# Substitutions in a minibinder against a DUF3783 domain-containing protein

The target was a DUF3783 domain-containing protein from Oscillospiraceae.

Target sequence: MPKQTLLLYDPHGAPWVPKLRQMCAIQGLRLRTVEDADLGRPVAALAEGLRPAGEVQPFPPIPEPVLVFCSVGSQQLDRLLQALRKMEVPRTCLKAVLTQSNAQWPFYTLYEELSREREAMPG

Starting minibinder sequence: MSKEIKKAAVFFVRKKKPYGGYAVVIEGKISKKELAKIVNEAIKDAKTMEEKIKKTVEVLKKHGFKPNVVDQEDDDFLEKFGGKNIQVVTIEVV

Predicted complex (target, then binder):
């Protein structure tokens, strides 16, 4: 079975990231960092740490943190989301779950969809 | 039936790029307060994460522990970091 994984993109060093890293270690959640050079890679490949050689479509930097939960059951996800609030992760922080439908999207494409969805919501 | 703290760790994390999280893991009984005390004294003049980790390993060996250094993003981190009864002292590195 795939390991429970959190993908973290953190362009500016958010103050809650050290606590997030500690939480991942204690909760048995594998942590993988996404870099600017990886924004064109499929989300599922990044979750497994795969960075094949060759050209990757370039994208501009994402201006804010993005969290992607991979292979995490719904009850565990609820607990993780509650933990994020206690660590002062903003409610507006972009968060997604890796699904079959978004697995092959470039990471940047997932960001665009999350950003669009957040702007479409009231408040 | 005895309950004992099976593992403890000093977890070094960078606040900025290049990112990293590294644990120095030990087995044995030690309070979180005592672990923090001996490690912070050992690293007070260290400038880099590498120096802080090295000094932490040295002082823990002097106190009779057998420390293991693990990178959070290595595939075997969770296996080496261990279970739920771990006390963690987190040290942020600029």

All structures and outcomes described here were computed, and none has been tested experimentally.

## Q72→Y/F77→L/V88→R/T90→N

In the starting design, which was the first baseline, binder Q72 hydrogen-bonded to the side chain and backbone of target R21 and lay against L31. Binder F77 rested on target A25, T90 hydrogen-bonded to target Q22, and V88 had no steady partner.

Predicted binding was much weaker, and the baseline was kept. The candidate had no reliable docked structure. Tyrosine may have been unable to reproduce the glutamine's hydrogen bonds, although any of the substitutions could have contributed.

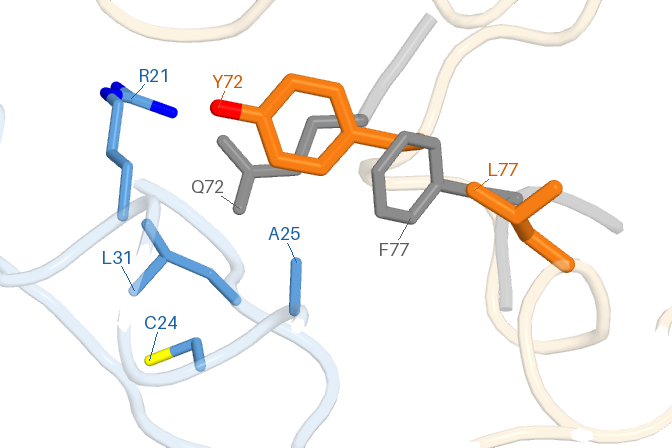
Q72→Y and F77→L are shown with target R21, C24, A25 and L31, with old side chains in gray, new ones in orange and target residues in blue. Only one of the repeated predictions is pictured each time, with dashes for its possible hydrogen bonds; some don't hold up in repeat predictions, and the text doesn't count them.

## F11→T/Y19→E/Q72→Y/F77→L

Binder F11, on the first strand, packed against target R21 and Q22, while the loop residue Y19 hydrogen-bonded to target D10 and the G13 backbone. Q72 and F77 contacted target R21/L31 and A25, respectively.

The candidate was far inferior by the score and was discarded. Its position on the target was uncertain. Replacing three aromatic residues probably removed packing surface, and glutamate could have been repelled by target D10.

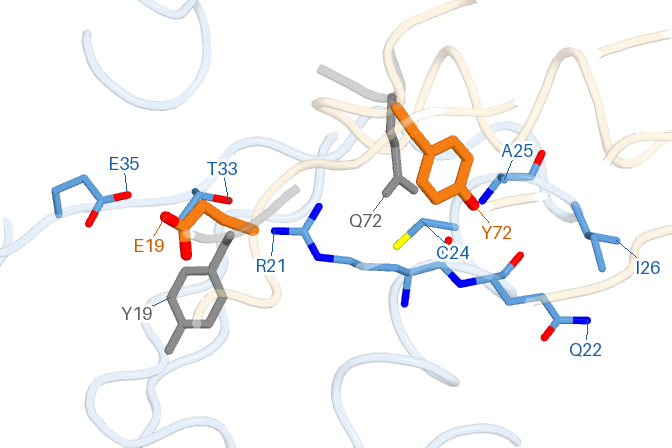
Y19→E and Q72→Y are shown on the earlier design's pose, with target residues including R21, Q22, A25 and T33.

## G21→A/A36→E/G83→A

Binder G21, on the second strand, only grazed target R21. Neither A36 in the first helix nor G83 in a loop made a lasting target contact.

These substitutions were predicted to boost binding greatly, and all three entered the baseline. Binder A83 now packed on target I26, whereas A21 still only brushed R21 and E36 remained off the interface. Binder E73 gained packing against target L31 and T33 and a hydrogen bond to the T33 backbone. The A83 methyl group suited the nonpolar isoleucine, and replacing glycines may have stiffened the binder, but the individual effects were not separated.

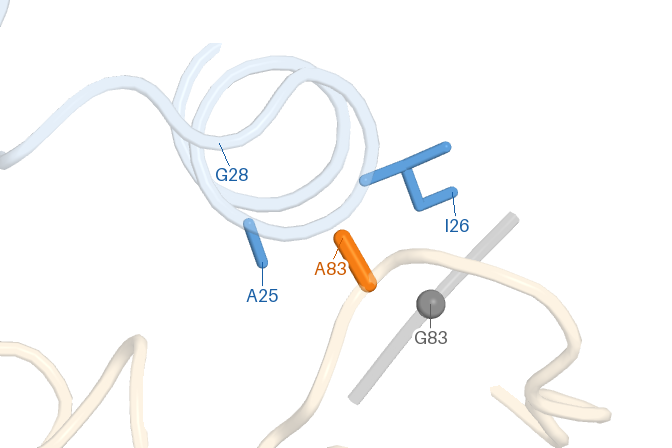
G83→A is shown with target A25, I26 and G28.

## F11→Q/A21→T/K66→N/L78→P

Binder F11 covered R21, Q22 and A25 on the target helix, and A21 lightly touched target R21. L78, in the binder's third helix, lay against target G28 and R30, while K66 had no consistent partner.

The set was computed to be highly unfavorable and was not retained. No dependable complex emerged. A flexible, polar glutamine was plausibly a poor replacement for the flat F11 ring, and threonine may have crowded position 21.

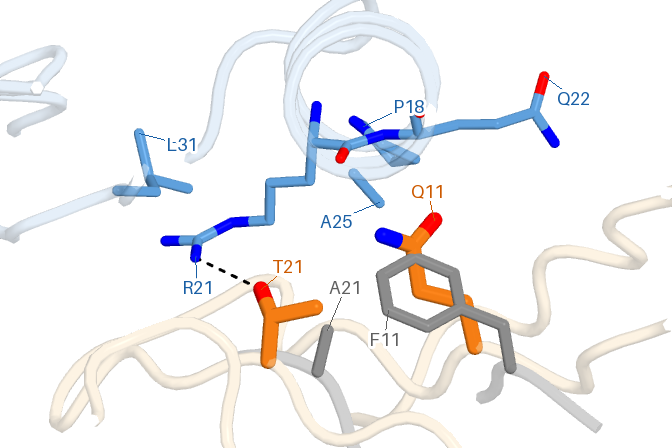
F11→Q and A21→T are shown with target P18, R21, Q22, A25 and L31.

## F11→Q/V13→I/K16→D/T90→S

Binder F11 and V13 together packed along the target helix from P18 to A25. T90 leaned on target Q22, and K16 made no stable contact.

Predicted binding fell sharply, leaving the baseline unchanged. The binder could not be placed with confidence. The recurrence of F11→Q suggested a need for the ring, though the altered shapes at 13 and 90 might also have mattered.

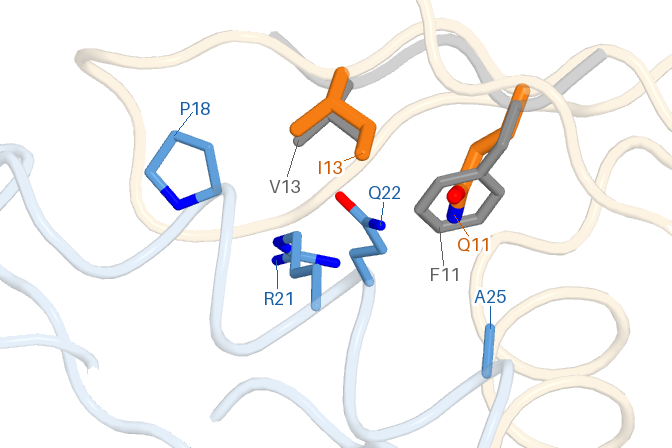
F11→Q and V13→I are shown on the earlier design's pose, with target P18, R21, Q22 and A25.

## F77→W/L78→M/A83→I

Binder F77 contacted target A25, L78 contacted G28 and R30, and A83 contacted I26.

By the score, this candidate was much inferior, and it was dropped. No clear binding mode was found. All three positions stayed hydrophobic, so shape was the likelier problem: tryptophan and isoleucine may have been too bulky for this close-fitting patch.

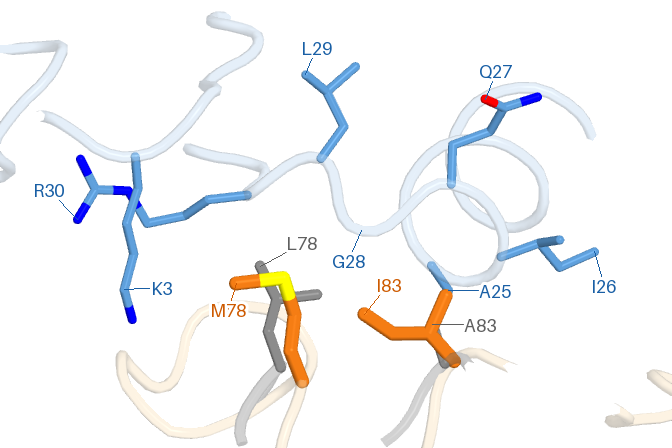
L78→M and A83→I are shown with target residues including I26, G28 and R30.

## F11→N/G20→D/E73→Q

Binder E73 formed a salt bridge with target R21, packed along L31 to T33 and hydrogen-bonded to T33. F11 lay on target R21, Q22 and A25, and G20 skimmed R21.

The changes were predicted to diminish binding severely and were rejected. The docking was unreliable. Glutamine kept the size of E73 but lacked the charge for a salt bridge, and the simultaneous loss of the F11 ring probably added to the cost.

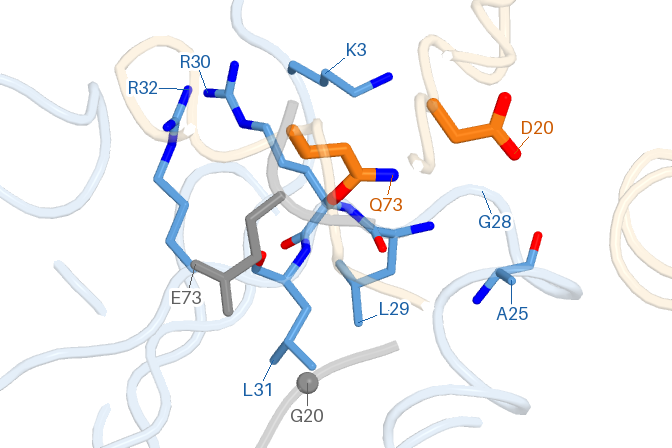
E73→Q and G20→D are shown with target residues including R30, L31 and R32.

## V13→S/Q72→Y/A83→M

Binder V13 packed on target P18 and R21, Q72 hydrogen-bonded to R21, and A83 sat against I26.

Predicted binding was far weaker, so the baseline stood. The binder shifted on the target. Its Y72 packed on target R21, Q22 and A25 without the former hydrogen bonds, S13 scarcely reached P18 and Q22, and M83 had no steady contact. Binder F11 lost target R21, and E73 lost its packing on L31 and R32. New hydrogen bonds from binder K17 and Y19 to target D10 apparently could not offset the disruption around R21.

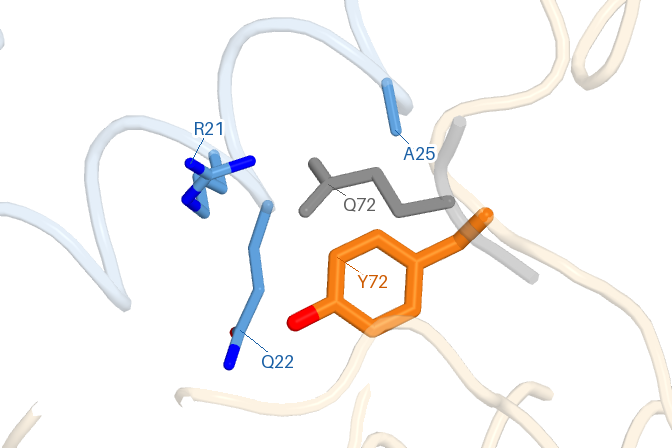
Q72→Y is shown with target R21, Q22 and A25, with the old binder laid onto the new pose.

## K66→N/L78→P/Q87→N/V94→D

Of these binder residues, only L78 made steady contact, packing on target G28 and R30.

The candidate was superior by the score and became the baseline. P78 preserved the leucine's contacts, and the other new residues stayed off the interface. Binder D75 gained salt bridges to target K3 and R30, and E79 gained one to K3. Proline, which is often tolerated near the start of a helix, may have positioned these acids toward the basic patch, although its effect was not isolated. The result also suggested that F11→Q or A21→T lay behind the earlier loss with K66→N/L78→P.

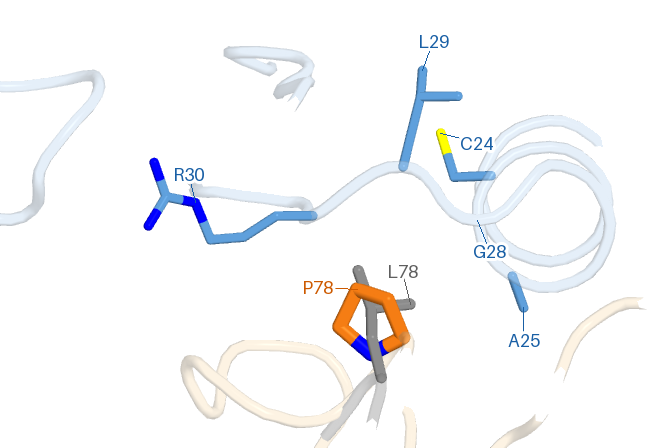
L78→P is shown with target C24, A25, G28, L29 and R30.

## K15→L/G20→A/E73→T/E79→Y

Binder E73 and E79 formed salt bridges with target R21 and K3, respectively. K15 and G20 made only glancing contact with target P18 and R21.

The combination was computed to be strongly unfavorable and was set aside. It gave no trustworthy pose. Both salt-bridging acids had been removed, and threonine was probably too short to span target R21 and T33.

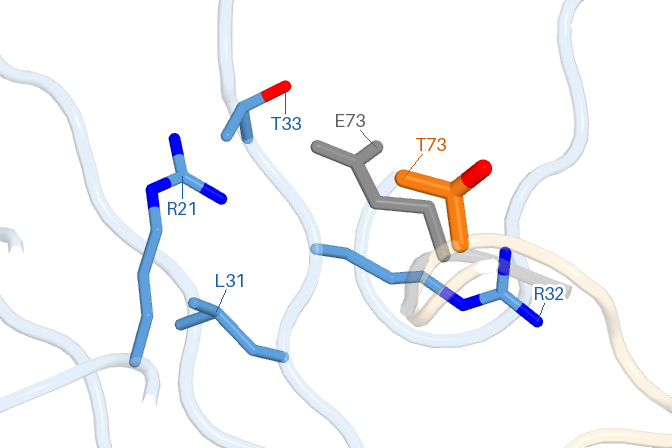
E73→T is shown with target R21, L31, R32 and T33.

## A21→Q/E73→Q/D75→E

Binder D75 paired with target K3, R30 and R32 and hydrogen-bonded to K3 through its backbone. E73 linked target R21 to T33, and A21 sat at the edge of R21.

A large drop in binding was predicted, and the baseline was retained. The arrangement of the complex was unresolved. Besides the lost charge at 73, the longer acid at 75 may have been misaligned with its partners, and glutamine may have overfilled position 21.

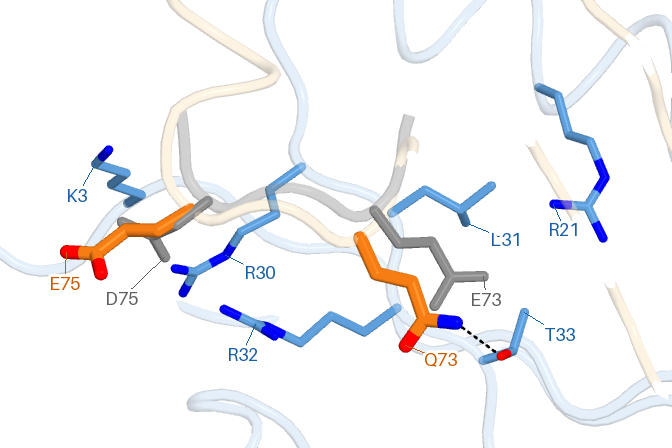
D75→E and E73→Q are shown with target K3, R21, R30, L31, R32 and T33.

## G20→D/E73→S/P78→G/E79→A

Binder E73 and E79 were paired with target R21 and K3, P78 rested on G28 and R30, and G20 grazed R21.

This candidate proved far inferior by the score and went no further. No convincing pose was obtained. The smaller residues presumably gave up salt bridges and packing that an aspartate at 20 could not replace.

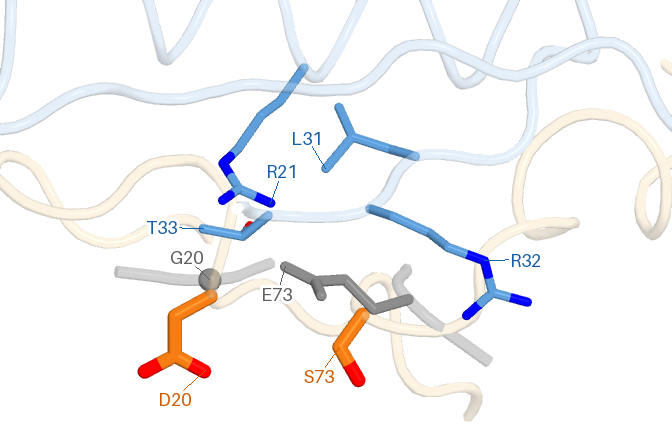
E73→S and G20→D are shown on the earlier design's pose, with target R21, L31, R32 and T33.

## Q72→L/D75→Y/E79→Q

Binder Q72 hydrogen-bonded to target R21, D75 engaged K3, R30 and R32, and E79 also paired with K3.

Predicted binding weakened greatly, and none of the substitutions was kept. The binder's placement was indeterminate. Leucine's side chain could not hydrogen-bond, and neutralizing both acids probably left the target's basic patch without partners.

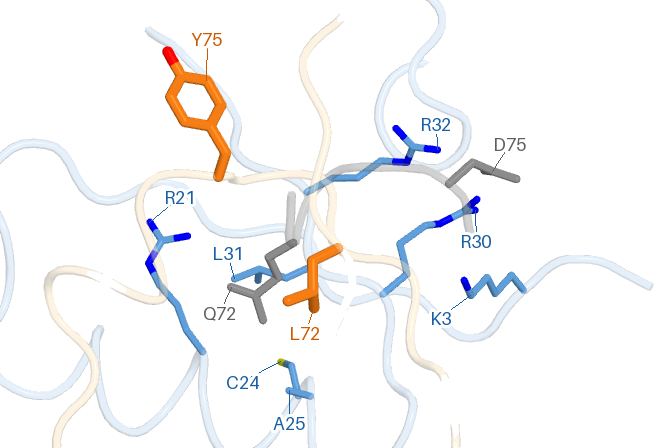
Q72→L and D75→Y are shown with target residues including K3, R21, R30 and R32.

## E73→N/P78→T/F81→W/E92→D

Binder E73 bridged target R21 and T33. P78 packed on target G28 and R30, F81 on A25, and E92 on P18.

The substitutions were computed to be very unfavorable, and the baseline remained. A well-defined complex was not recovered. Asparagine, shorter and neutral, joined the other uncharged replacements of E73 in accompanying a large loss, although crowding by W81 was also possible.

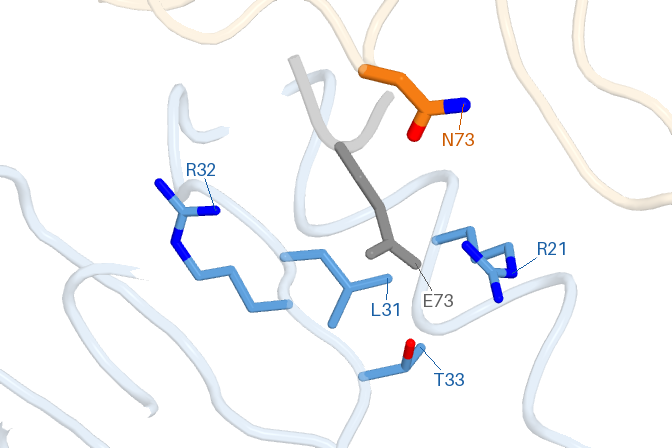
E73→N is shown with target R21, L31, R32 and T33.

## K17→Y/Y19→K/A83→N/E92→F

Binder K17 just reached target P11, while Y19 packed on G13 and hydrogen-bonded to its backbone. A83 lay on target I26 and E92 on P18.

Predicted binding was essentially unchanged, and the baseline was not replaced. Binder Y17 hydrogen-bonded to the backbone of target D10 and P11 and packed along P11 to G13, while F92 contacted P18 and target K19. However, binder K19 kept only its packing on G13, N83 made faint contact with I26 to G28, and E73 lost its L31 packing and its bond to the T33 backbone. Gains and losses appeared to cancel.

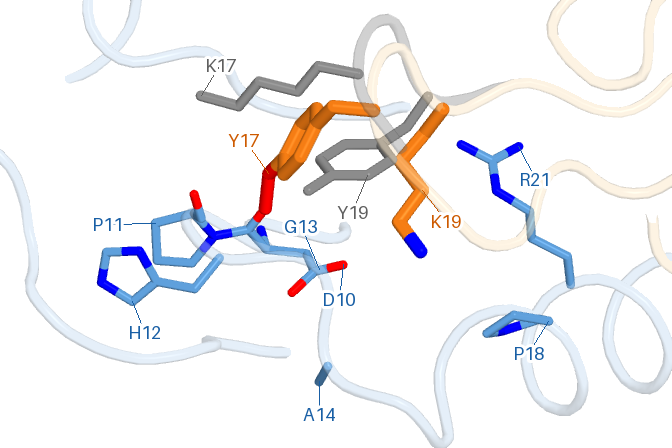
Y19→K and K17→Y are shown with target residues including D10, P11, H12 and G13.

## F11→Q/R14→D/A21→D/A83→E

Binder F11 packed on target R21, Q22 and A25, A21 brushed R21, and A83 touched I26. R14 had no regular partner.

The set was predicted to diminish binding drastically and was abandoned. It yielded no credible docking. The F11 ring was again missing, and the acids at 21 and 83 may have been costly to bury.

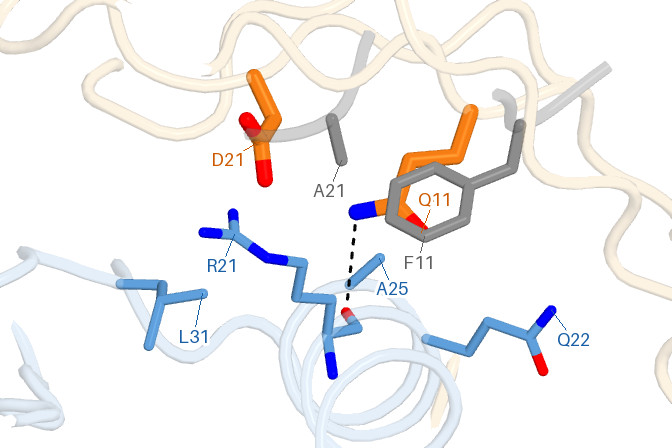
F11→Q and A21→D are shown with target R21, Q22, A25 and L31.

## Y19→Q/F77→I/E79→Q/A83→W

Binder Y19 contacted target G13, F77 and A83 packed on A25 and I26, and E79 paired with K3.

Much weaker binding was predicted, so the baseline held. The pose was uncertain. Because position 19 had accepted lysine in another combination, the likelier causes were poor fit at 77 and 83 or the lost charge at 79.

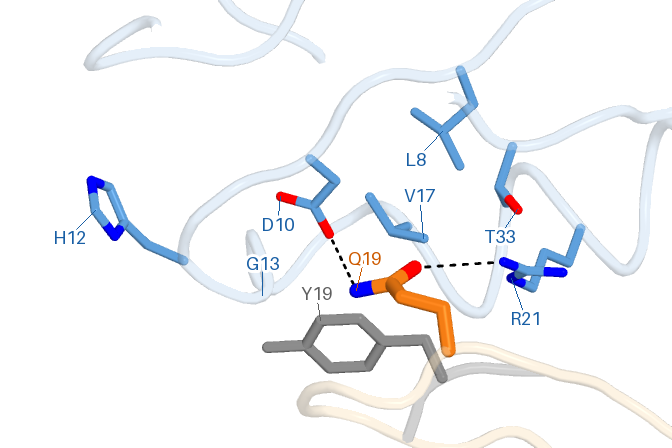
Y19→Q is shown with target residues including D10, H12, G13 and V17.

## Final design and interface requirements

The best design carried G21→A/A36→E/K66→N/L78→P/G83→A/Q87→N/V94→D. It was far superior to the start by the score, and its interface was predicted with confidence.

Final sequence: MSKEIKKAAVFFVRKKKPYGAYAVVIEGKISKKELEKIVNEAIKDAKTMEEKIKKTVEVLKKHGFNPNVVDQEDDDFPEKFGAKNINVVTIEVD

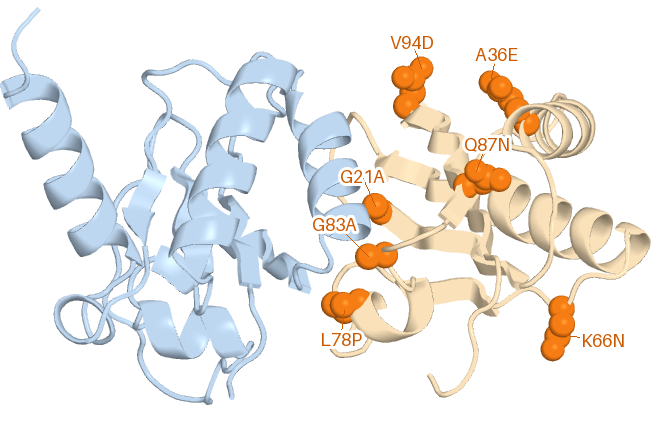
The final complex is shown with the target in pale blue, the binder in pale orange and the side chains that differ from the start as orange spheres.

The predictions favored close packing along the target helix from P18 to I26, supplied by binder phenylalanines at 11, 77 and 81, valine at 13, threonine at 90 and a small residue such as alanine at 83. Around target R21, they favored a hydrogen-bonding glutamine at binder 72 and a glutamate at 73 that also reached T33. The target's basic K3, R30 and R32 were best matched by binder D75 and E79, with a compact proline at 78 against G28 and R30. Binder positions 17, 19 and 92 appeared more permissive.

The predictions argued against polar replacements for binder F11, loss of the amide at 72, neutralization of 73, 75 or 79, and added bulk at 21 or 83. Because substitutions were always tested in groups, these preferences were inferred from recurring patterns, with the most consistent evidence at positions 11, 72, 73, 77 and 79.